The target is the Crinkler effector protein N-terminal domain-containing protein from Phytophthora.

Target sequence: MVLLNYALVGERGVSSIIVDELMTVAILKKEIKKDNPATITGDAKDLQLYLAKKQDEWLPDNGALNTLLESEIDTSSYLHMRGLWELRKPELFGPGVSLGKKVVHVLVVVPTEKRAASDPVPALDRCI

Starting minibinder: MSRREIKEILDLLLSEFLEYFRERGGERGRRNRRRIQRFLRNGEGSEEEYLRLIRILMYSVRGEPEIVRVLRYMERLVREYFRQ

Predicted starting complex, target first:
């Protein structure tokens, strides 16, 4: 079992999840969606997960992280976590990897939902 | 683990194999994508059809033990799904 900290791009804050490192990244996506049903309304398979490591250091869980999460993240700066990879992969969270403290391990990108073009329905207070 | 949860995981992992074989083109990759797409389109195959698909994929990725382990896990899930 491993404790992973993850952050949803476009939202503030960091969440924790305890998972089996023998799981695949695809199953981690499913577990993250299960914990965030109001925010993640699309299929778990469409989540894009990135290793929150830059220059061999985890991103700190601080105000700069919240600023980053609210910005347009350059995902090319982070390792894309492929769905069939096991979490115990040495490049991810294998036995030799230090997880540190007060950091984020996974950045979660929720694909932009395609919104049907529609006229706004006025709220009663706004129309009346 | 419920039958519904097993099915969701199996569908999720098959979708990941579609992407895996798309990135690894060639004739074998195209054949394996078509096999998976047909299987997903039909909704639910028999246990024998599921295990046959998994065996074909295991042979295709036999040089990658990490990917073979995922398919062995899927094989266990299929057997559990149809036991219920």
């Amino acid at each position: 079992m491993v404790l992973l900290n993850y952050a949803l791009v476009g939202e503030r804050g960091v969440s924790s999840i305890i998972v089996d490192e023998l799981m695949t990244v695809a199953i981690l996506k499913k577990e993250i969606k299960k914990d965030n049903p109001a925010t993640i309304t699309g299929d778990a398979k469409d989540l894009q997960l990135y290793l929150a490591k830059k220059q061999d250091e985890w991103l700190p869980d601080n105000g700069a992280l919240n600023t980053l999460l609210e910005s347009e993240i350059d995902t090319s700066s982070y390792l894309h976590m492929r769905g069939l990879w096991e979490l115990r992969k040495p490049e991810l969270f294998g036995p030799g990897v230090s997880l540190g403290k007060k950091v984020v391990h996974v950045l979660v990108v929720v694909p932009t939902e395609k919104r049907a073009a529609s006229d706004p329905v006025p709220a009663l207070d706004r129309c009346i | 683990m419920s039958r519904r949860e097993i099915k969701e995981i199996l569908d999720l992992l098959l979708s990941e194999f579609l992407e895996y074989f798309r990135e690894r083109g060639g004739e074998r990759g195209r054949r394996n994508r078509r096999r998976i797409q047909r299987f997903l389109r039909n909704g639910e195959g028999s246990e024998e059809e599921y295990l046959r698909l998994i065996r074909i994929l295991m042979y295709s990725v036999r040089g990658e033990p990490e990917i073979v382990r995922v398919l062995r896990y899927m094989e266990r899930l299929v057997r559990e799904y149809f036991r219920q």

The structures and effects described here come from a computational model, so treat them as plausible predictions that no experiment has checked.

The first mutant is Y73L, on the binder's fourth helix, where the tyrosine rests against the target's I27. It ranks worse than the starting design. The leucine only grazes the target's M23 and I27, perhaps because it is too short to reach the surface the ring covered.

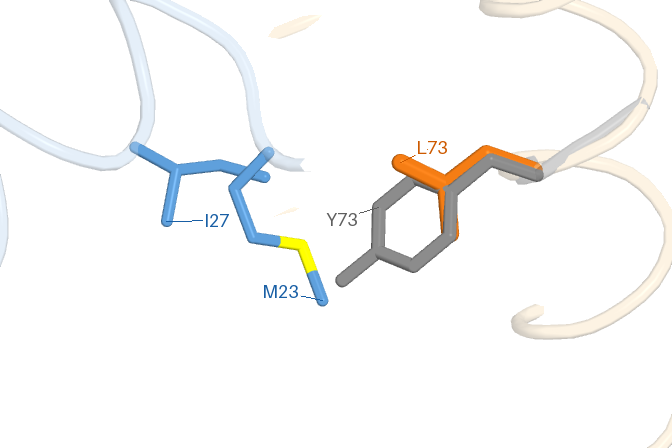
Y73L beside the target's M23 and I27, with the old binder laid onto the new pose; close-ups show the old side chain in gray, the new one in orange and target residues in blue. The close-ups each come from a single predicted structure, whose polar contacts are dashed; the description keeps to bonds found in a majority of the models.

Y73E replaces the same tyrosine, the one touching I27, with an acid. Predicted binding is essentially unchanged, and the starting design remains the running best. The glutamate makes no lasting contact with the target, which suggests that the ring's contact is dispensable. The contacts don't explain why glutamate fares better than leucine.

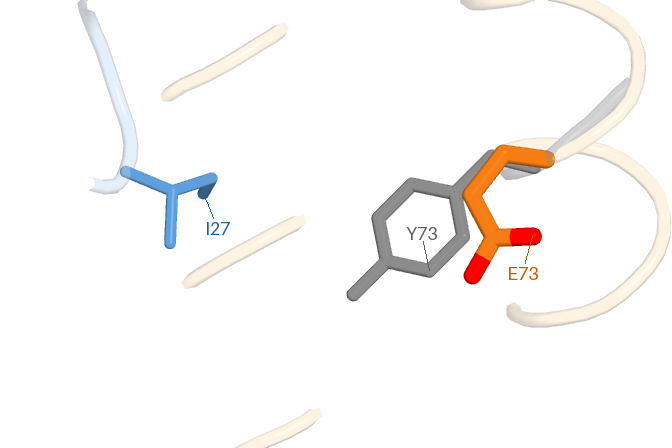
Y73E and the target's I27.

On the binder's first helix, F17L swaps out a phenylalanine that lies against L84, in a target loop. The mutant ranks far worse, and the model can no longer place the binder reliably. Leucine is also hydrophobic, so the ring's size and flat face are probably what suit L84.

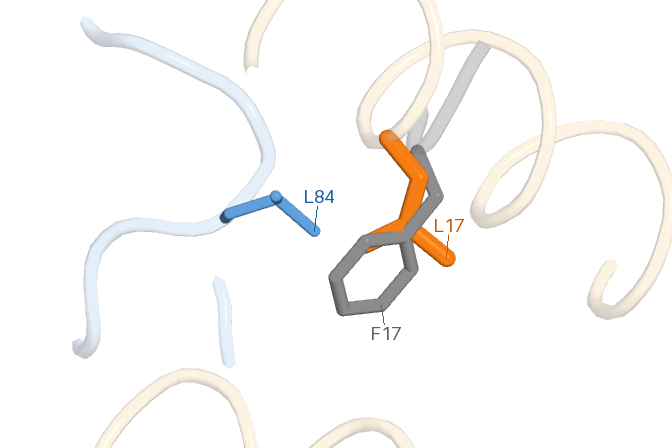
F17L next to the target's L84.

L12A trims a first-helix leucine that sits against the target's A26 and K45. This is predicted to weaken binding sharply, and no dependable bound structure emerges. A lone methyl group likely leaves a gap where leucine met the small alanine and the lysine's hydrocarbon stem.

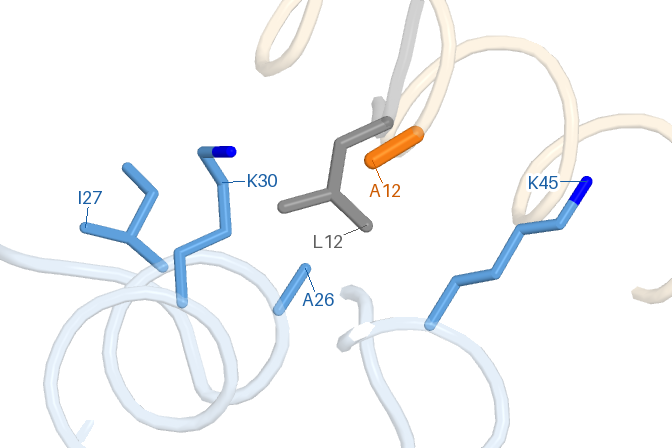
L12A with the target's A26, I27, K30 and K45.

One turn along, the binder's S15 just brushes the target's K45, and S15R makes it an arginine. The predicted effect is strongly negative, leaving the binder's position uncertain. A bulky positive side chain beside a lysine could both crowd and repel it.

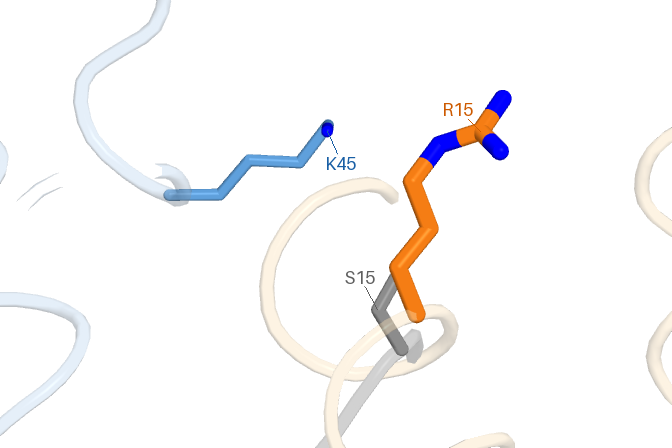
S15R beside the target's K45.

L12N puts a polar residue of similar size in place of the leucine that meets A26 and K45. It is expected to reduce affinity greatly, and the model finds no convincing way to dock it. An amide tucked into this spot would probably give up water without finding hydrogen-bond partners in return.

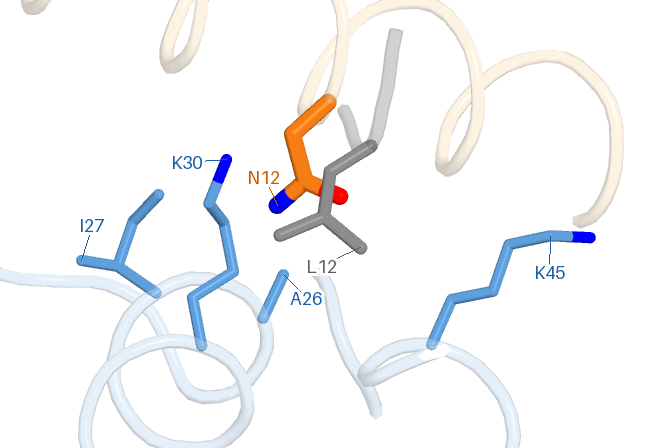
L12N among the target's A26, I27, K30 and K45.

In the fourth helix, R69 forms a salt bridge with the target's E86 while sitting near the like charge of R88. The swap R69K keeps the positive charge. Predicted binding is greatly reduced, with no trustworthy complex to inspect. Arginine's longer reach and broad tip, which offers several hydrogen bonds, may be what the pairing with E86 needs.

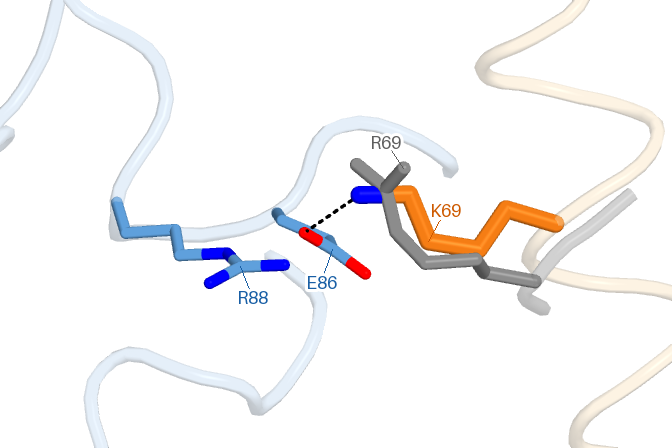
R69K with the target's E86 and R88.

Next comes L13F+R28E. The binder's L13, on the first helix, lightly touches the target's T24, A26 and L84, while R28, on the second, has no regular contact. The pair ranks better and becomes the running best.

F13 nestles against T24, A26 and I27, and E28 stays clear of the target. Elsewhere on the binder, S15 settles against K45, and E66 leans on E86 and hydrogen-bonds to its backbone, while V70 leaves T24 and Y73 leaves I27. The ring plausibly fills space that leucine left open, but the charge reversal could also help near a lysine-rich surface, so neither swap can take the credit alone.

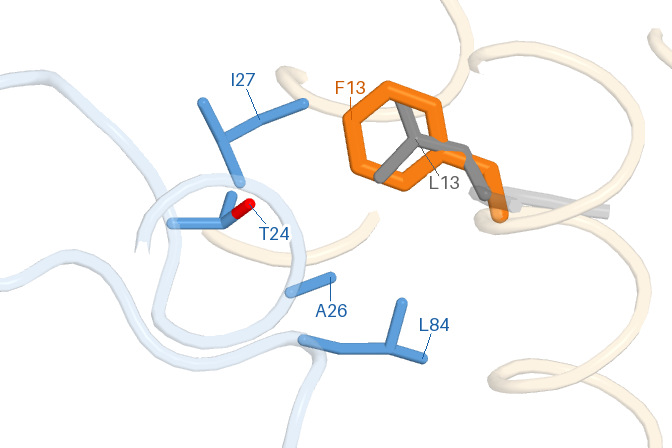
L13F with the target's T24, A26, I27 and L84.

E16T shortens a first-helix glutamate that lies along the target's A26, G83 and L84 and forms a salt bridge with K29. It ranks far below the running best. Threonine still touches A26, G83 and L84, but the salt bridge is gone. The binder's L12 picks up I27, while F13 loses A26 and E66 no longer leans on E86. The missing charge pair is the likeliest cause.

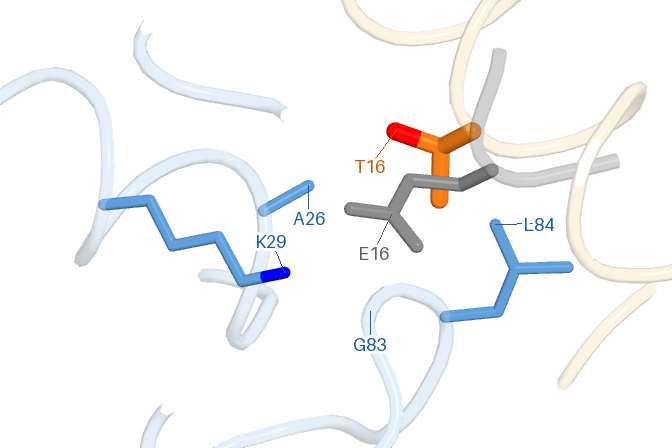
E16T with the target's A26, K29, G83 and L84.

E8I+E16A removes two acids from the first helix: E8, which skims the target's K30, and E16, the partner of K29. Together they are predicted to weaken binding severely, and the model cannot settle on a placement. This fits a need for the K29 salt bridge, though the two swaps can't be separated here.

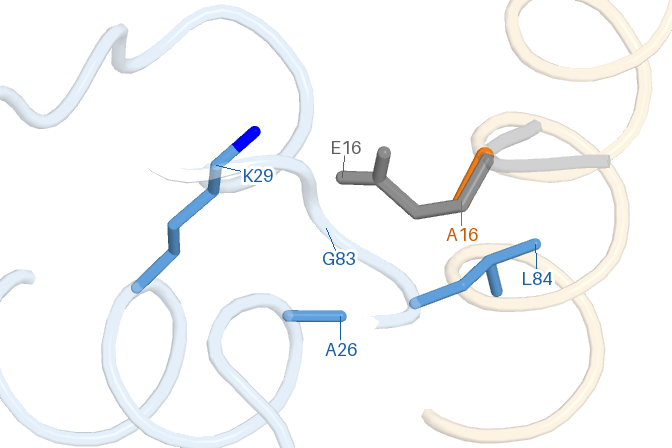
E16A near the target's A26, K29, G83 and L84, with the mutant laid onto the earlier design's pose.

E8S changes only the glutamate at the edge of K30. The predicted effect is negative. Serine keeps a faint contact with K30, but the binder's distant E66 loses its close fit and backbone hydrogen bond with E86. An acid may attract the lysine usefully even without a steady salt bridge.

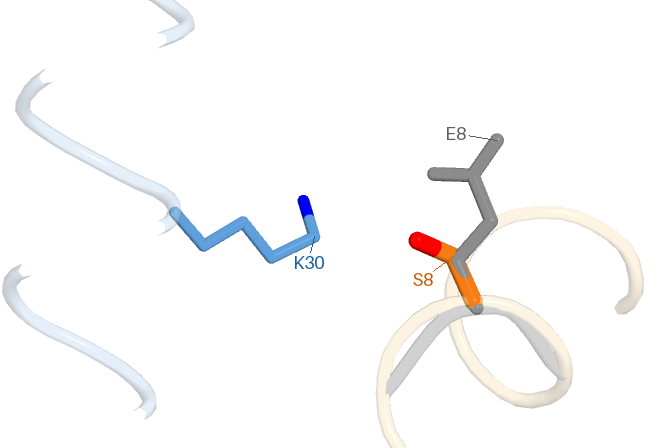
E8S and the target's K30.

F13Y adds a hydroxyl to the ring that lies against the target's T24, A26 and I27. This is expected to enhance affinity, and the mutant takes over as the running best, still carrying R28E. Tyrosine keeps the ring's contacts and adds a hydrogen bond to T24. That bond probably accounts for the gain, since threonine offers a polar partner right beside the hydrophobic patch.

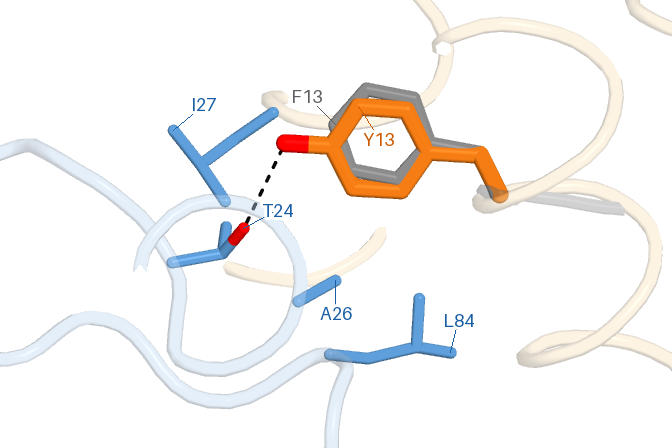
F13Y with the target's T24, A26, I27 and L84, the old binder laid onto the new pose.

With L12E, the leucine against A26 and K45 becomes an acid. Predicted binding drops steeply, and the bound arrangement is left unresolved. Although target lysines are close by, any attraction seems too small to pay for placing a charge where a hydrophobic side chain fitted.

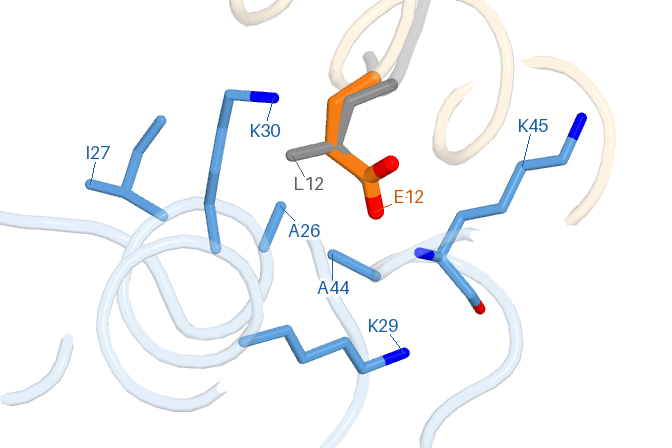
L12E among the target's A26, I27, K29, K30, A44 and K45.

L12I+E23Q pairs two conservative swaps on the first helix, one at the leucine touching A26 and K45, the other at a glutamate that forms a salt bridge with the target's R82. The mutant ranks much worse. Isoleucine keeps A26 but misses K45, the binder's S15 also slips off K45, and glutamine only grazes R82. The altered branching, the lost charge or both could be responsible.

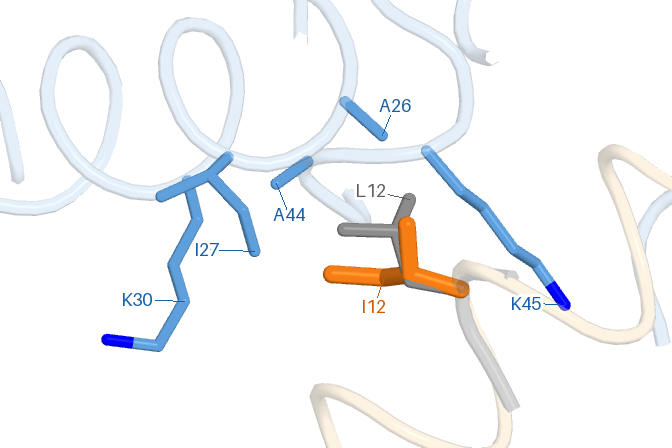
L12I with the target's A26, I27, K30, A44 and K45.

Y73E returns, this time in a design where the tyrosine has no steady hold on the target. Predicted binding is improved, so the swap joins Y13 and E28 in the running best. The glutamate doesn't touch the target either, so contacts offer no explanation. One possibility is that an exposed acid suits the nearby positive surface, and that the tyrosine costs less to remove once it has left I27. The same swap made no real difference earlier, so its value appears to depend on the rest of the design.

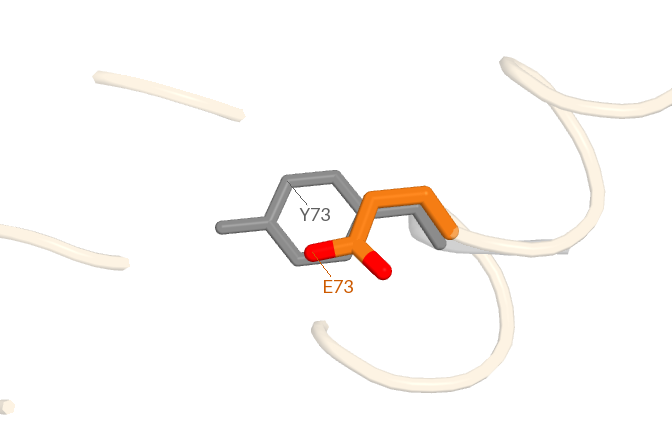
Y73E, with no target residue close enough to be drawn.

L12R introduces a long, positive side chain where leucine meets A26 and K45. The predicted effect is heavily negative, and the model gives no reliable position for the binder. Arginine probably fits the leucine's space poorly while also bringing like charge toward the target's lysines.

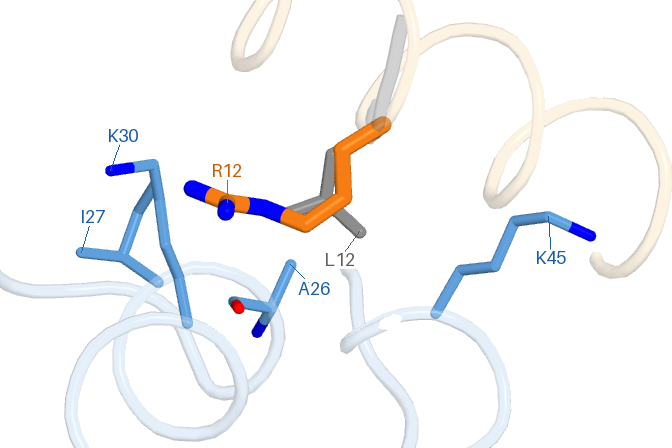
L12R near the target's A26, I27, K30 and K45, with the mutant laid onto the earlier design's pose.

E8R reverses the charge of the glutamate that brushes K30. It is expected to reduce affinity substantially. The arginine makes no stable contact with the target. Read alongside the serine result, this suggests a charge effect: removing the acid is costly, and putting a positive group near K30 is costlier.

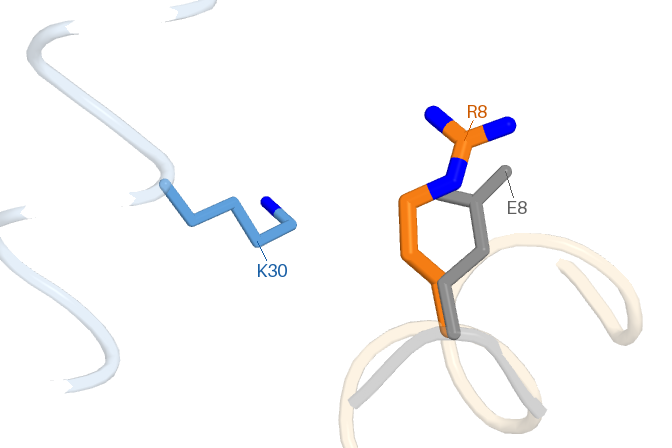
E8R beside the target's K30.

L12W offers a large aromatic ring in place of the leucine against A26 and K45. It ranks far worse than the running best. Tryptophan reaches K29 and A44 as well as A26 and K45, but the binder's Y13 and E16 lose A26, and S15 loses K45. The ring seems to wedge its neighbors away from the target, gaining contacts at their expense.

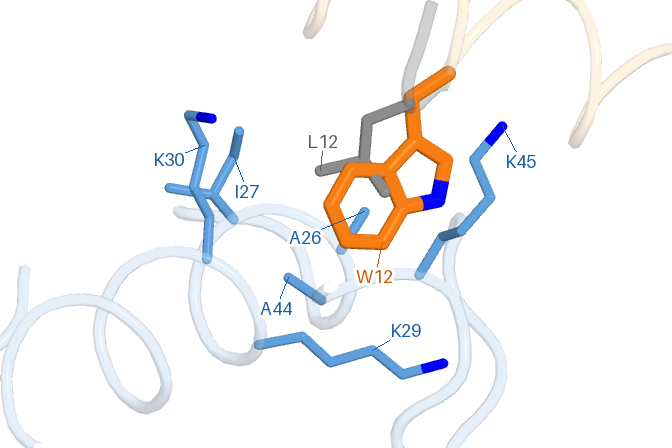
L12W among the target's A26, I27, K29, K30, A44 and K45.

The best design overall carries L13Y+R28E+Y73E. It ranks far better than the start, and its interface is modelled with confidence.

Final sequence: MSRREIKEILDLYLSEFLEYFRERGGEEGRRNRRRIQRFLRNGEGSEEEYLRLIRILMYSVRGEPEIVRVLREMERLVREYFRQ

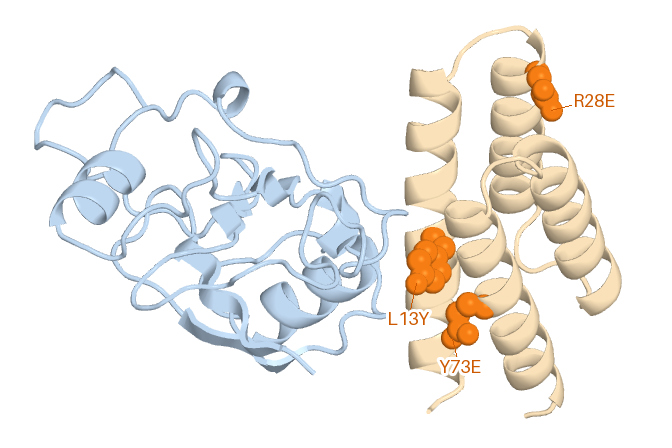
The final complex, with the target in pale blue, the binder in pale orange and the side chains that differ from the start as orange spheres.

Against this target, the predictions favor a first helix that lays well-fitted hydrophobic side chains over A26, I27 and L84, with acids facing the surrounding lysines and arginine. Binder position 12 wants leucine, as the smaller, larger, polar and charged replacements all rank far worse. Position 13 does best with tyrosine, which covers T24, A26 and I27 and hydrogen-bonds to T24. Position 17 prefers phenylalanine to leucine against L84. The binder's I9, against I27 and K30, and Y20 and I67, against L84, complete this surface but were never varied.

Around that core, the predictions favor glutamate at binder position 16 for the salt bridge to K29, glutamate at 8 near K30, and serine over arginine at 15 beside K45. E23 pairs with the target's R82, though it was never changed alone. On the fourth helix, R69 should stay an arginine to meet E86, while the unvaried E66 engages E86's backbone and K89. Glutamates at 28 and 73 belong to the best design without touching the target. The things to avoid are new positive charges at 8, 12 or 15, loss of the acids facing the target's lysines, and bulk that pushes neighboring residues off the surface.